Biochemist: The target is a MarR family transcriptional regulator from Pseudoramibacter alactolyticus.

Its sequence: MERTFSYEFMREMMNLQRGSVSQYLRDAASGMHLRPGEFSTLLQILRGARNEDEPRMTVSLLSQMNHCTKSNMSQVVKELEEKKYILRVPDEKDRRVIHLVPTEEALTKMNSASVFGKTLLDETARRMGEEKAQQMLALLKEFAAEHEALQQAQAEAGDPRF

The starting minibinder: MNFILDRYFDVEDRFTKLLDRLENSDPSPEKVRLLFRAFSAYQKLFGLLFKFVFGDVSESDGTVAEQVERMNEKLSKIEDLFDRIES

Structure prediction before any mutation:
């Protein structure tokens, strides 16, 4: 088979994405003994606890965000609680409202995961060598610029005005 | 129960298998063209996943769920087309 640049580009991009962020997420979930859905729910709970602009999570809000039933989300939350990754905390103003917050164990594991995820590309570049990494970035910028110029030229040539 | 990340990983695996099928079979311009269109949609989905995992925008989670379903439908159509071409 003679491979085109388009095929090789797709393959290399898929390999990078799968072998980086996606594989990292699979490994992190497995290392915490969580199914992917349980892990993503824990991520949402962590974001709610860490970001002042985010609401604190409840079963109701999580079910809405994931487009699932409250019953299904309650089961995931129960499993996270049983594994000691979350706590239930009554709201100070309305004790009928139960907020979900991560435990210290979950914070430690997720904090390490979050830092690693954000630095994965930086560490890869460091291992590759700073000069090579900068050369790669320069080539990506050049490719993007040529791609954009070609798309603009094609749009102008297709203008029905002329 | 299939949550957003479960379904995303399924999409990723199915797309990877389509690339493997192309690499391990007689290629055609039609197969490559179909895969490239699916790849473009996958890149958009990956960007939304990245925001879901590392970003602060909780309201986009519903959009990721919708786009995962759209991608699954697209992959099913592409899989059918590959089967027909190879039959």
């Amino acid at each position: 088979m003679e491979r085109t640049f388009s095929y090789e580009f797709m393959r290399e991009m898929m390999n990078l994405q799968r072998g980086s962020v996606s594989q990292y997420l699979r490994d992190a979930a497995s290392g915490m003994h969580l199914r992917p859905g349980e892990f993503s729910t824990l991520l949402q709970i962590l974001r709610g606890a860490r970001n002042e602009d985010e609401p604190r999570m409840t079963v109701s809000l999580l079910s809405q965000m994931n487009h699932c039933t409250k019953s299904n989300m309650s089961q995931v939350v129960k499993e996270l609680e049983e594994k000691k990754y979350i706590l239930r905390v009554p709201d100070e103003k309305d004790r009928r409202v139960i907020h979900l917050v991560p435990t210290e164990e979950a914070l430690t594991k997720m904090n390490s995961a979050s830092v690693f995820g954000k630095t994965l590309l930086d560490e890869t570049a460091r291992r590759m060598g700073e000069e090579k990494a900068q050369q790669m970035l320069a080539l990506l910028k050049e490719f993007a610029a040529e791609h954009e110029a070609l798309q603009q030229a094609q749009a102008e040539a297709g203008d029905p005005r002329f | 129960m299939n949550f957003i990340l479960d379904r995303y990983f399924d999409v990723e695996d199915r797309f990877t298998k389509l690339l493997d099928r192309l690499e391990n079979s007689d290629p055609s311009p039609e197969k490559v063209r179909l895969l490239f269109r699916a790849f473009s949609a996958y890149q958009k989905l990956f960007g939304l996943l990245f925001k879901f995992v590392f970003g602060d925008v909780s309201e986009s989670d519903g959009t990721v769920a919708e786009q995962v379903e759209r991608m699954n439908e697209k992959l099913s159509k592409i899989e059918d087309l590959f089967d027909r071409i190879e039959s």

Structural biologist: Every structure and binding outcome here is a computed prediction, not a measurement.

Biochemist: How does swapping the binder's Phe15 to His and Phe46 to Asp fare against the starting design?

Structural biologist: It is predicted to fare far worse. Phe15 rests on the target's Met14, and Phe46 on its Gln17 and Val21; the variant has no reliable docked position. Polar groups probably suit these greasy patches poorly, though either swap could be responsible. The start remains the incumbent.

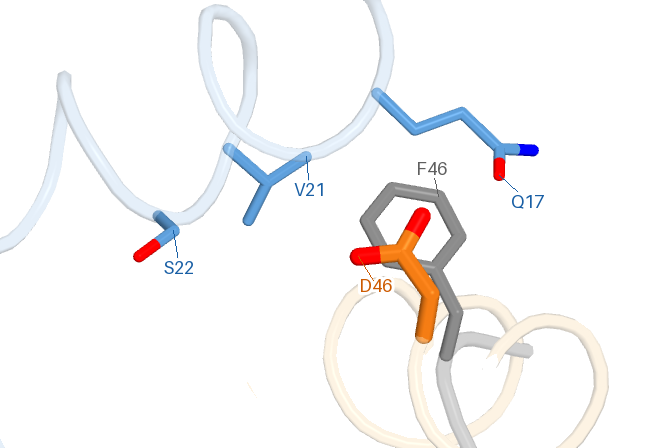
Phe46 to Asp near the target's Gln17, Val21 and Ser22, with the old side chain gray, the new orange and target residues blue. These views use one predicted model apiece and draw its polar contacts as dashes; the discussion ignores those that don't recur across predictions.

Biochemist: Would Val64 to Thr be preferred over the incumbent?

Structural biologist: Yes, it is predicted to bind better and becomes the incumbent. Neither side chain, on the binder's third helix, consistently touches the target. Binder residues Leu35, Phe36 and Phe39 gain contact with target Tyr7, but the local contacts don't explain why.

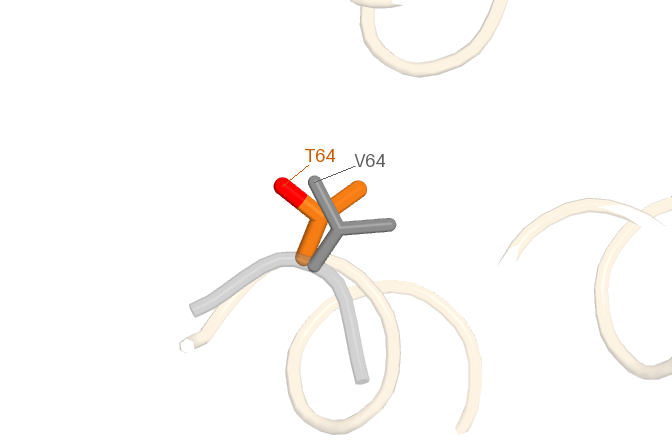
Val64 to Thr, with no target residue close enough to draw.

Biochemist: Is it true that Phe9 to Leu with Val57 to Ala would leave binding unaffected?

Structural biologist: No, predicted binding drops, so neither is kept. Leu9 retains the target's Arg26 and Pro36 but loses its Leu25. In the binder's loop, Val57 touches target Arg47, Glu54, Met57 and Met65, whereas Ala only grazes Glu54. Both smaller side chains may leave gaps.

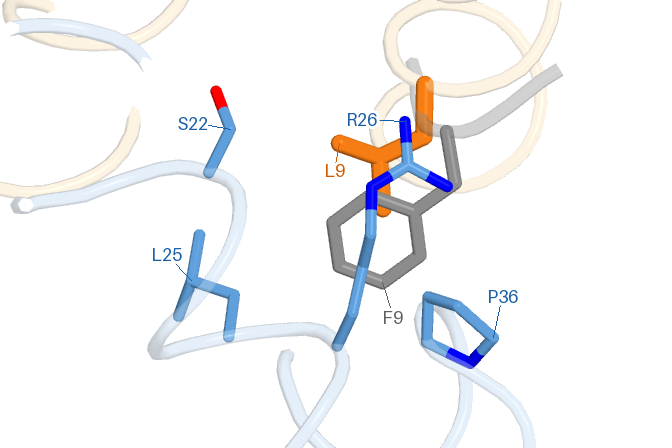
Phe9 to Leu near the target's Ser22, Leu25, Arg26 and Pro36.

Biochemist: If built, would a variant with Phe36 to Met and Phe46 to Met beat the incumbent?

Structural biologist: Probably not; it is predicted to fall far short. Phe36 covers the target's Ser6, Tyr7 and Met10, while its replacement keeps only Met10. Position 46 trades target Gln17 for Ser20, and the binder shifts. Flexible methionines may be poor substitutes for flat rings on this second helix.

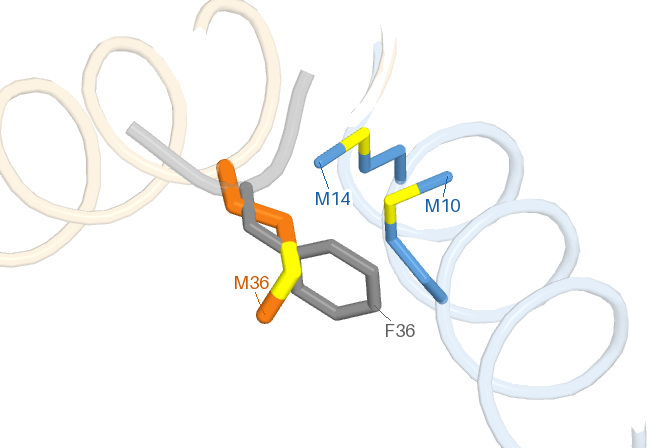
Phe36 to Met near the target's Met10 and Met14, with the old binder laid onto the new pose.

Biochemist: Claim: a variant with Asp6 to Glu and Leu22 to Ala binds about as well as the incumbent. True or false?

Structural biologist: False; it is predicted to bind far better, and both swaps carry forward. Glu6 keeps the target's Pro36 but loses Asp's hydrogen bond to the Gly37 backbone. Leu22 only brushes target Met1, whereas Ala22 settles against Tyr7. The binder repositions, its Asp13 switching from target Arg26 to Arg18. The first helix may sit better, but I can't credit either swap alone.

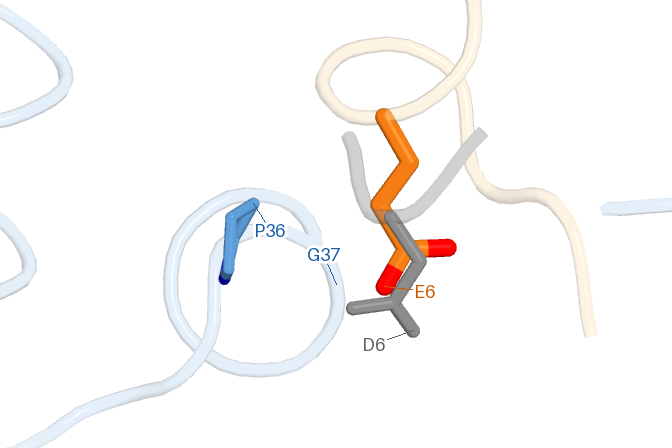
Asp6 to Glu beside the target's Pro36 and Gly37.

Biochemist: Before I put Arg37 to Gln on the order sheet, does it hurt binding?

Structural biologist: No, it is predicted to be essentially neutral, and the incumbent stays. Neither side chain at this second-helix position engages the target consistently, so the charge seems dispensable.

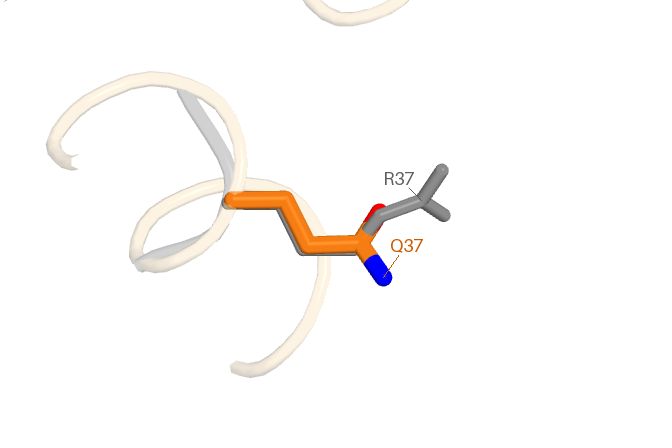
Arg37 to Gln, with no target residue close enough to draw.

Biochemist: How does Phe52 to Trp with Glu69 to Gln compare?

Structural biologist: It fares worse in the prediction. Trp52 keeps the target's Gln44 and Arg47 and adds Leu43, but the binder's Gly55 loses its backbone hydrogen bond to Arg47. Gln69 also lacks Glu's hydrogen bond to target His67. The extra bulk may disturb the neighboring loop, or the missing His67 bond may matter.

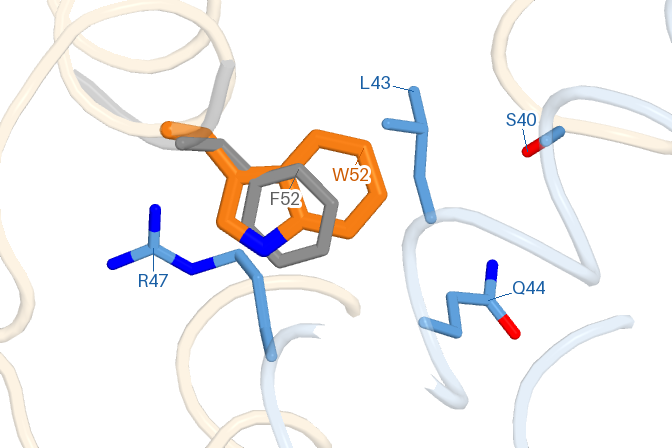
Phe52 to Trp near the target's Ser40, Leu43, Gln44 and Arg47.

Biochemist: Would Tyr42 to Phe with Phe46 to Tyr be preferred?

Structural biologist: No; predicted binding is about equal, so the incumbent stands. Position 42 still meets the target's Met14, and position 46 its Gln17 and Val21. The rings seem to matter more than the hydroxyls, consistent with the setbacks in both variants lacking a ring at 46.

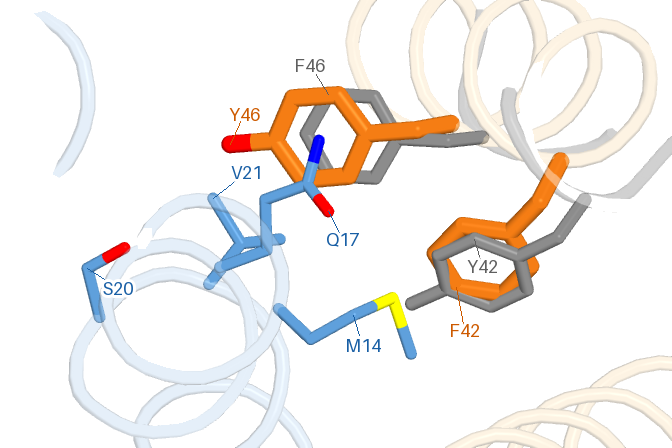
Phe46 to Tyr and Tyr42 to Phe near the target's Met14, Gln17, Ser20 and Val21.

Biochemist: Would Gln43 to Phe with Phe52 to Gln leave binding unaffected?

Structural biologist: No, binding is expected to drop. Position 43 exchanges a hydrogen bond to the target's Gln17 for contact with its Met13. Gln52 holds on to target Arg47 but loses Gln44. The new greasy contact apparently can't make up for what is lost.

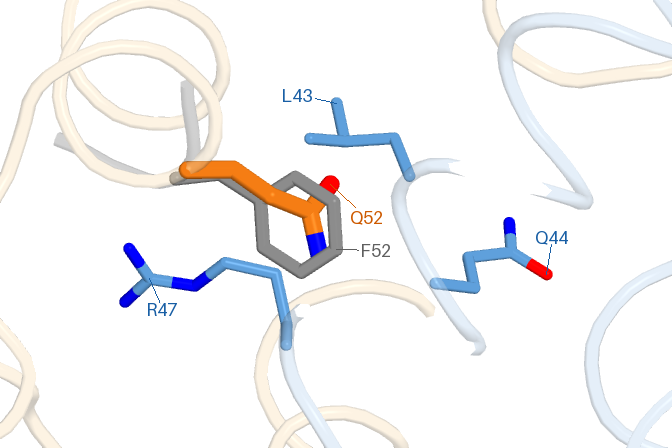
Phe52 to Gln near the target's Leu43, Gln44 and Arg47.

Biochemist: Would Phe39 to Tyr with Val57 to Gln beat the incumbent?

Structural biologist: Probably not; the prediction is far worse. Tyr39 keeps the target's Phe9, Met10 and Met13, perhaps at the cost of burying a hydroxyl. Gln57 gives up Val's contacts with target Arg50 and Asn51, only skimming Arg47 and Glu54. The binder's Phe50 and Phe54 lose contacts too. Either swap could be the cause.

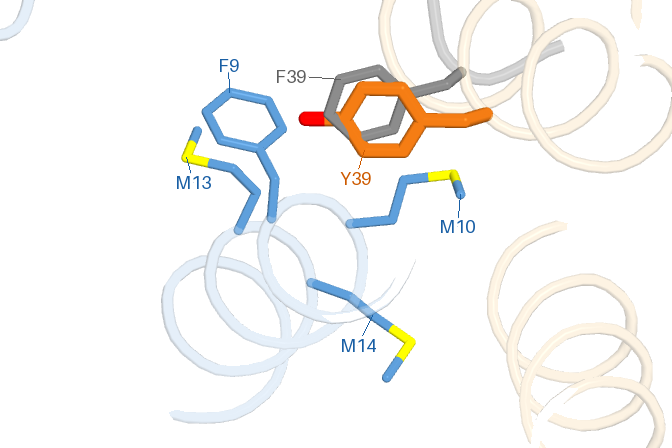
Phe39 to Tyr near the target's Phe9, Met10, Met13 and Met14.

Biochemist: Claim: the Asp13 to Trp variant and the incumbent bind about equally. True or false?

Structural biologist: False; the variant is predicted to bind far worse. Asp13 forms a salt bridge with the target's Arg18, while Trp finds no lasting partner. The binder's Thr16 loses its hydrogen bond to Arg18 as well. That arginine seems to want an acid facing it.

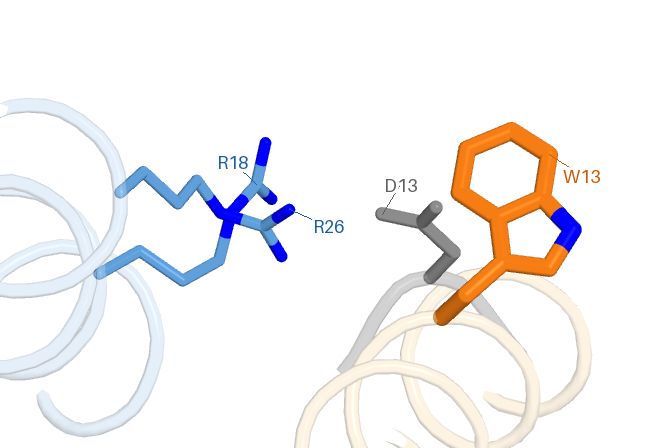
Asp13 to Trp near the target's Arg18 and Arg26.

Biochemist: Before I order Met1 to Gly with Thr16 to Glu, does that hurt binding?

Structural biologist: No, it is predicted to help, and this becomes the incumbent. Gly1 gives up Met's contacts with the target's Cys68 and Asn72, while neighboring Asn2 gains a hydrogen bond to the target's His67 backbone. Glu16 replaces a hydrogen bond to target Arg18 with a salt bridge. That pairing is a plausible cause, though it isn't isolated.

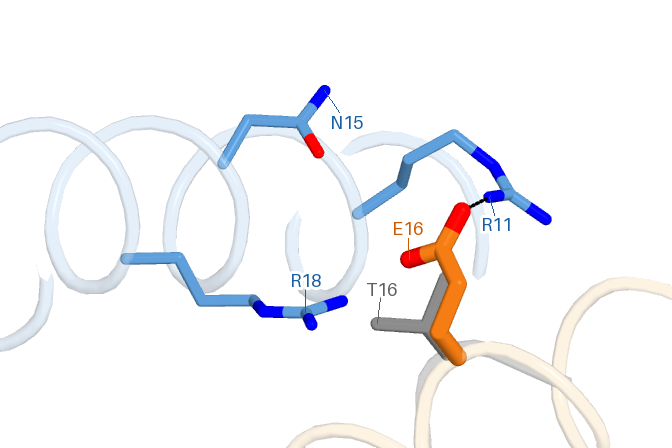
Thr16 to Glu near the target's Arg11, Asn15 and Arg18.

Biochemist: How does Phe3 to Leu fare?

Structural biologist: Its predicted binding is worse. Phe3, in the binder's opening loop, touches the target's Gly37, Asn66, Cys68 and Met73. Leu reaches only the first two, so it is probably too small for this pocket.

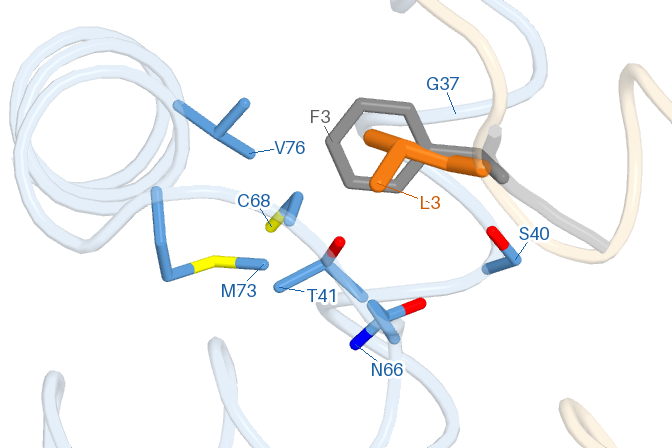
Phe3 to Leu near the target's Gly37, Asn66, Cys68 and Met73.

Biochemist: Would Lys51 to Arg with Phe82 to Leu be preferred?

Structural biologist: No; they come out about even in the prediction, and the incumbent stays. Either basic side chain at 51 only grazes the target's Arg47, and position 82, on the third helix, has no consistent target contact either way.

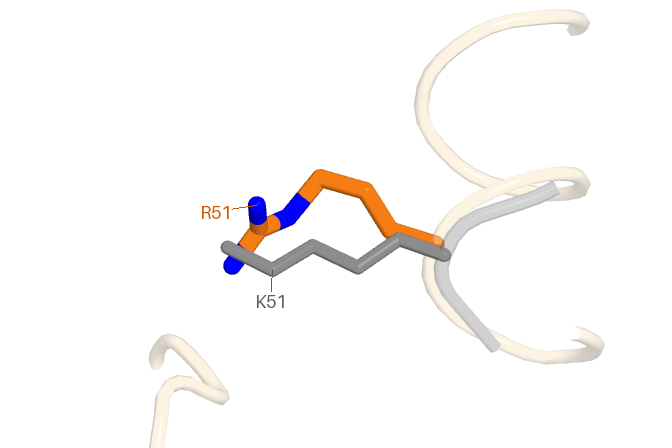
Lys51 to Arg, with no target residue close enough to draw.

Biochemist: Is it true that Glu6 to Asn would leave binding unaffected?

Structural biologist: No, predicted binding falls. Glu6 lies against the target's Pro36 and Gly37; Asn gives that up for a hydrogen bond to the Gly37 backbone. Asp makes that bond too, in earlier, lower-ranked designs, so Glu's longer reach may be worth more.

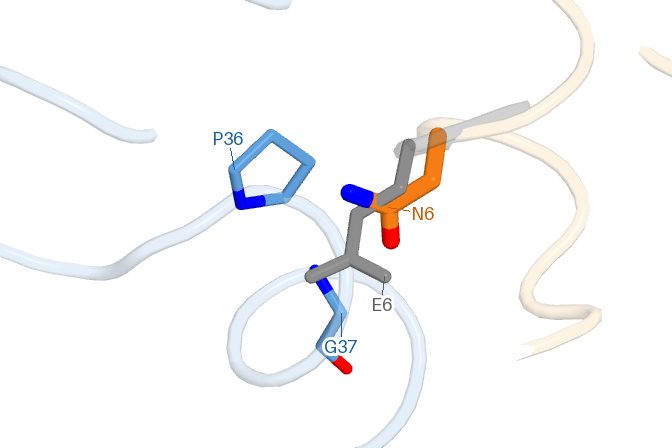
Glu6 to Asn beside the target's Pro36 and Gly37.

Biochemist: If built, would Glu12 to Asn beat the incumbent?

Structural biologist: Probably not; it is expected to fall short. Asn12 keeps the hydrogen bond to the target's Ser22 but loses both the packing and the salt bridge with its Arg18. Charge and length probably both count here.

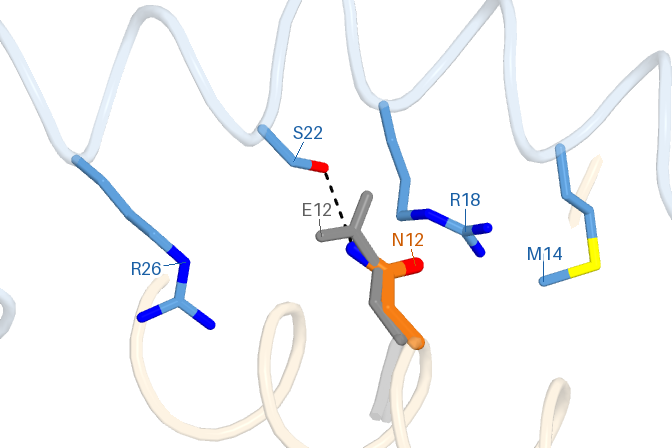
Glu12 to Asn near the target's Met14, Arg18, Ser22 and Arg26.

Biochemist: Claim: Phe3 to Leu with Lys51 to Arg binds about as well as the incumbent. True or false?

Structural biologist: False; it is predicted to bind far worse. Leu3 again loses the target's Cys68 and Met73, and Arg51 still only brushes its Arg47. Binder Leu5 and Gly55 also lose contacts, but why the drop exceeds that of Leu3 alone is unclear.

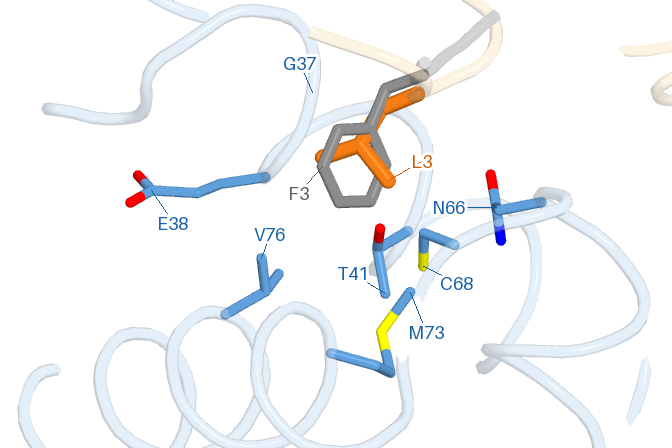
Phe3 to Leu near the target's Gly37, Asn66, Cys68 and Met73.

Biochemist: Which design comes out best overall?

Structural biologist: The one carrying Met1 to Gly, Asp6 to Glu, Thr16 to Glu, Leu22 to Ala and Val64 to Thr. It is predicted to bind far better than the start, with a confidently modelled interface.

Its sequence: GNFILERYFDVEDRFEKLLDRAENSDPSPEKVRLLFRAFSAYQKLFGLLFKFVFGDVSESDGTTAEQVERMNEKLSKIEDLFDRIES

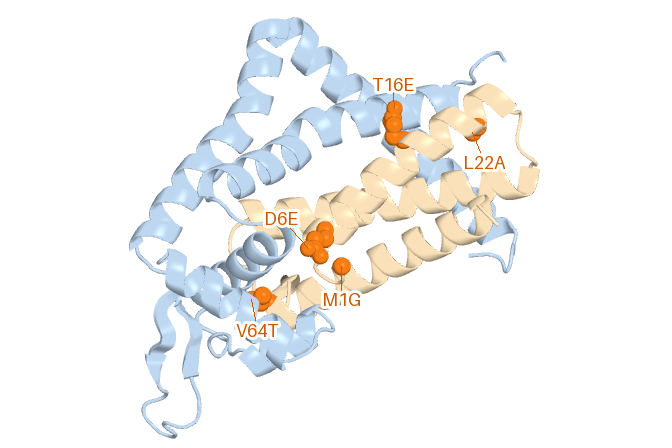
The final complex, with the target pale blue, the binder pale orange and side chains that differ from the start as orange spheres.

Biochemist: So what does this target want from a binder?

Structural biologist: The predictions favor acids along the binder's first helix: Glu12, Asp13 and Glu16 around the target's Arg18, and Asp20 and Glu23, which go untested, at its Arg11. They also favor binder Glu6 against target Pro36, and Phe3 reaching target Cys68 and Met73.

Paired swaps give less certain support to binder Phe9, Phe15, Phe36, Phe39, Phe52, Gln43 and Val57, and to a small residue at 22. Either Phe or Tyr seems acceptable at binder positions 42 and 46, facing target Met14 and Val21. Thr64 is favored and, in the final model, hydrogen-bonds to target Glu54 and the Gly48 backbone. Binder positions 37 and 82 look tolerant.

Going by the predictions, avoid removing the acids facing Arg18, shortening the side chains at binder positions 3 and 6, or replacing the interface rings with polar or flexible side chains.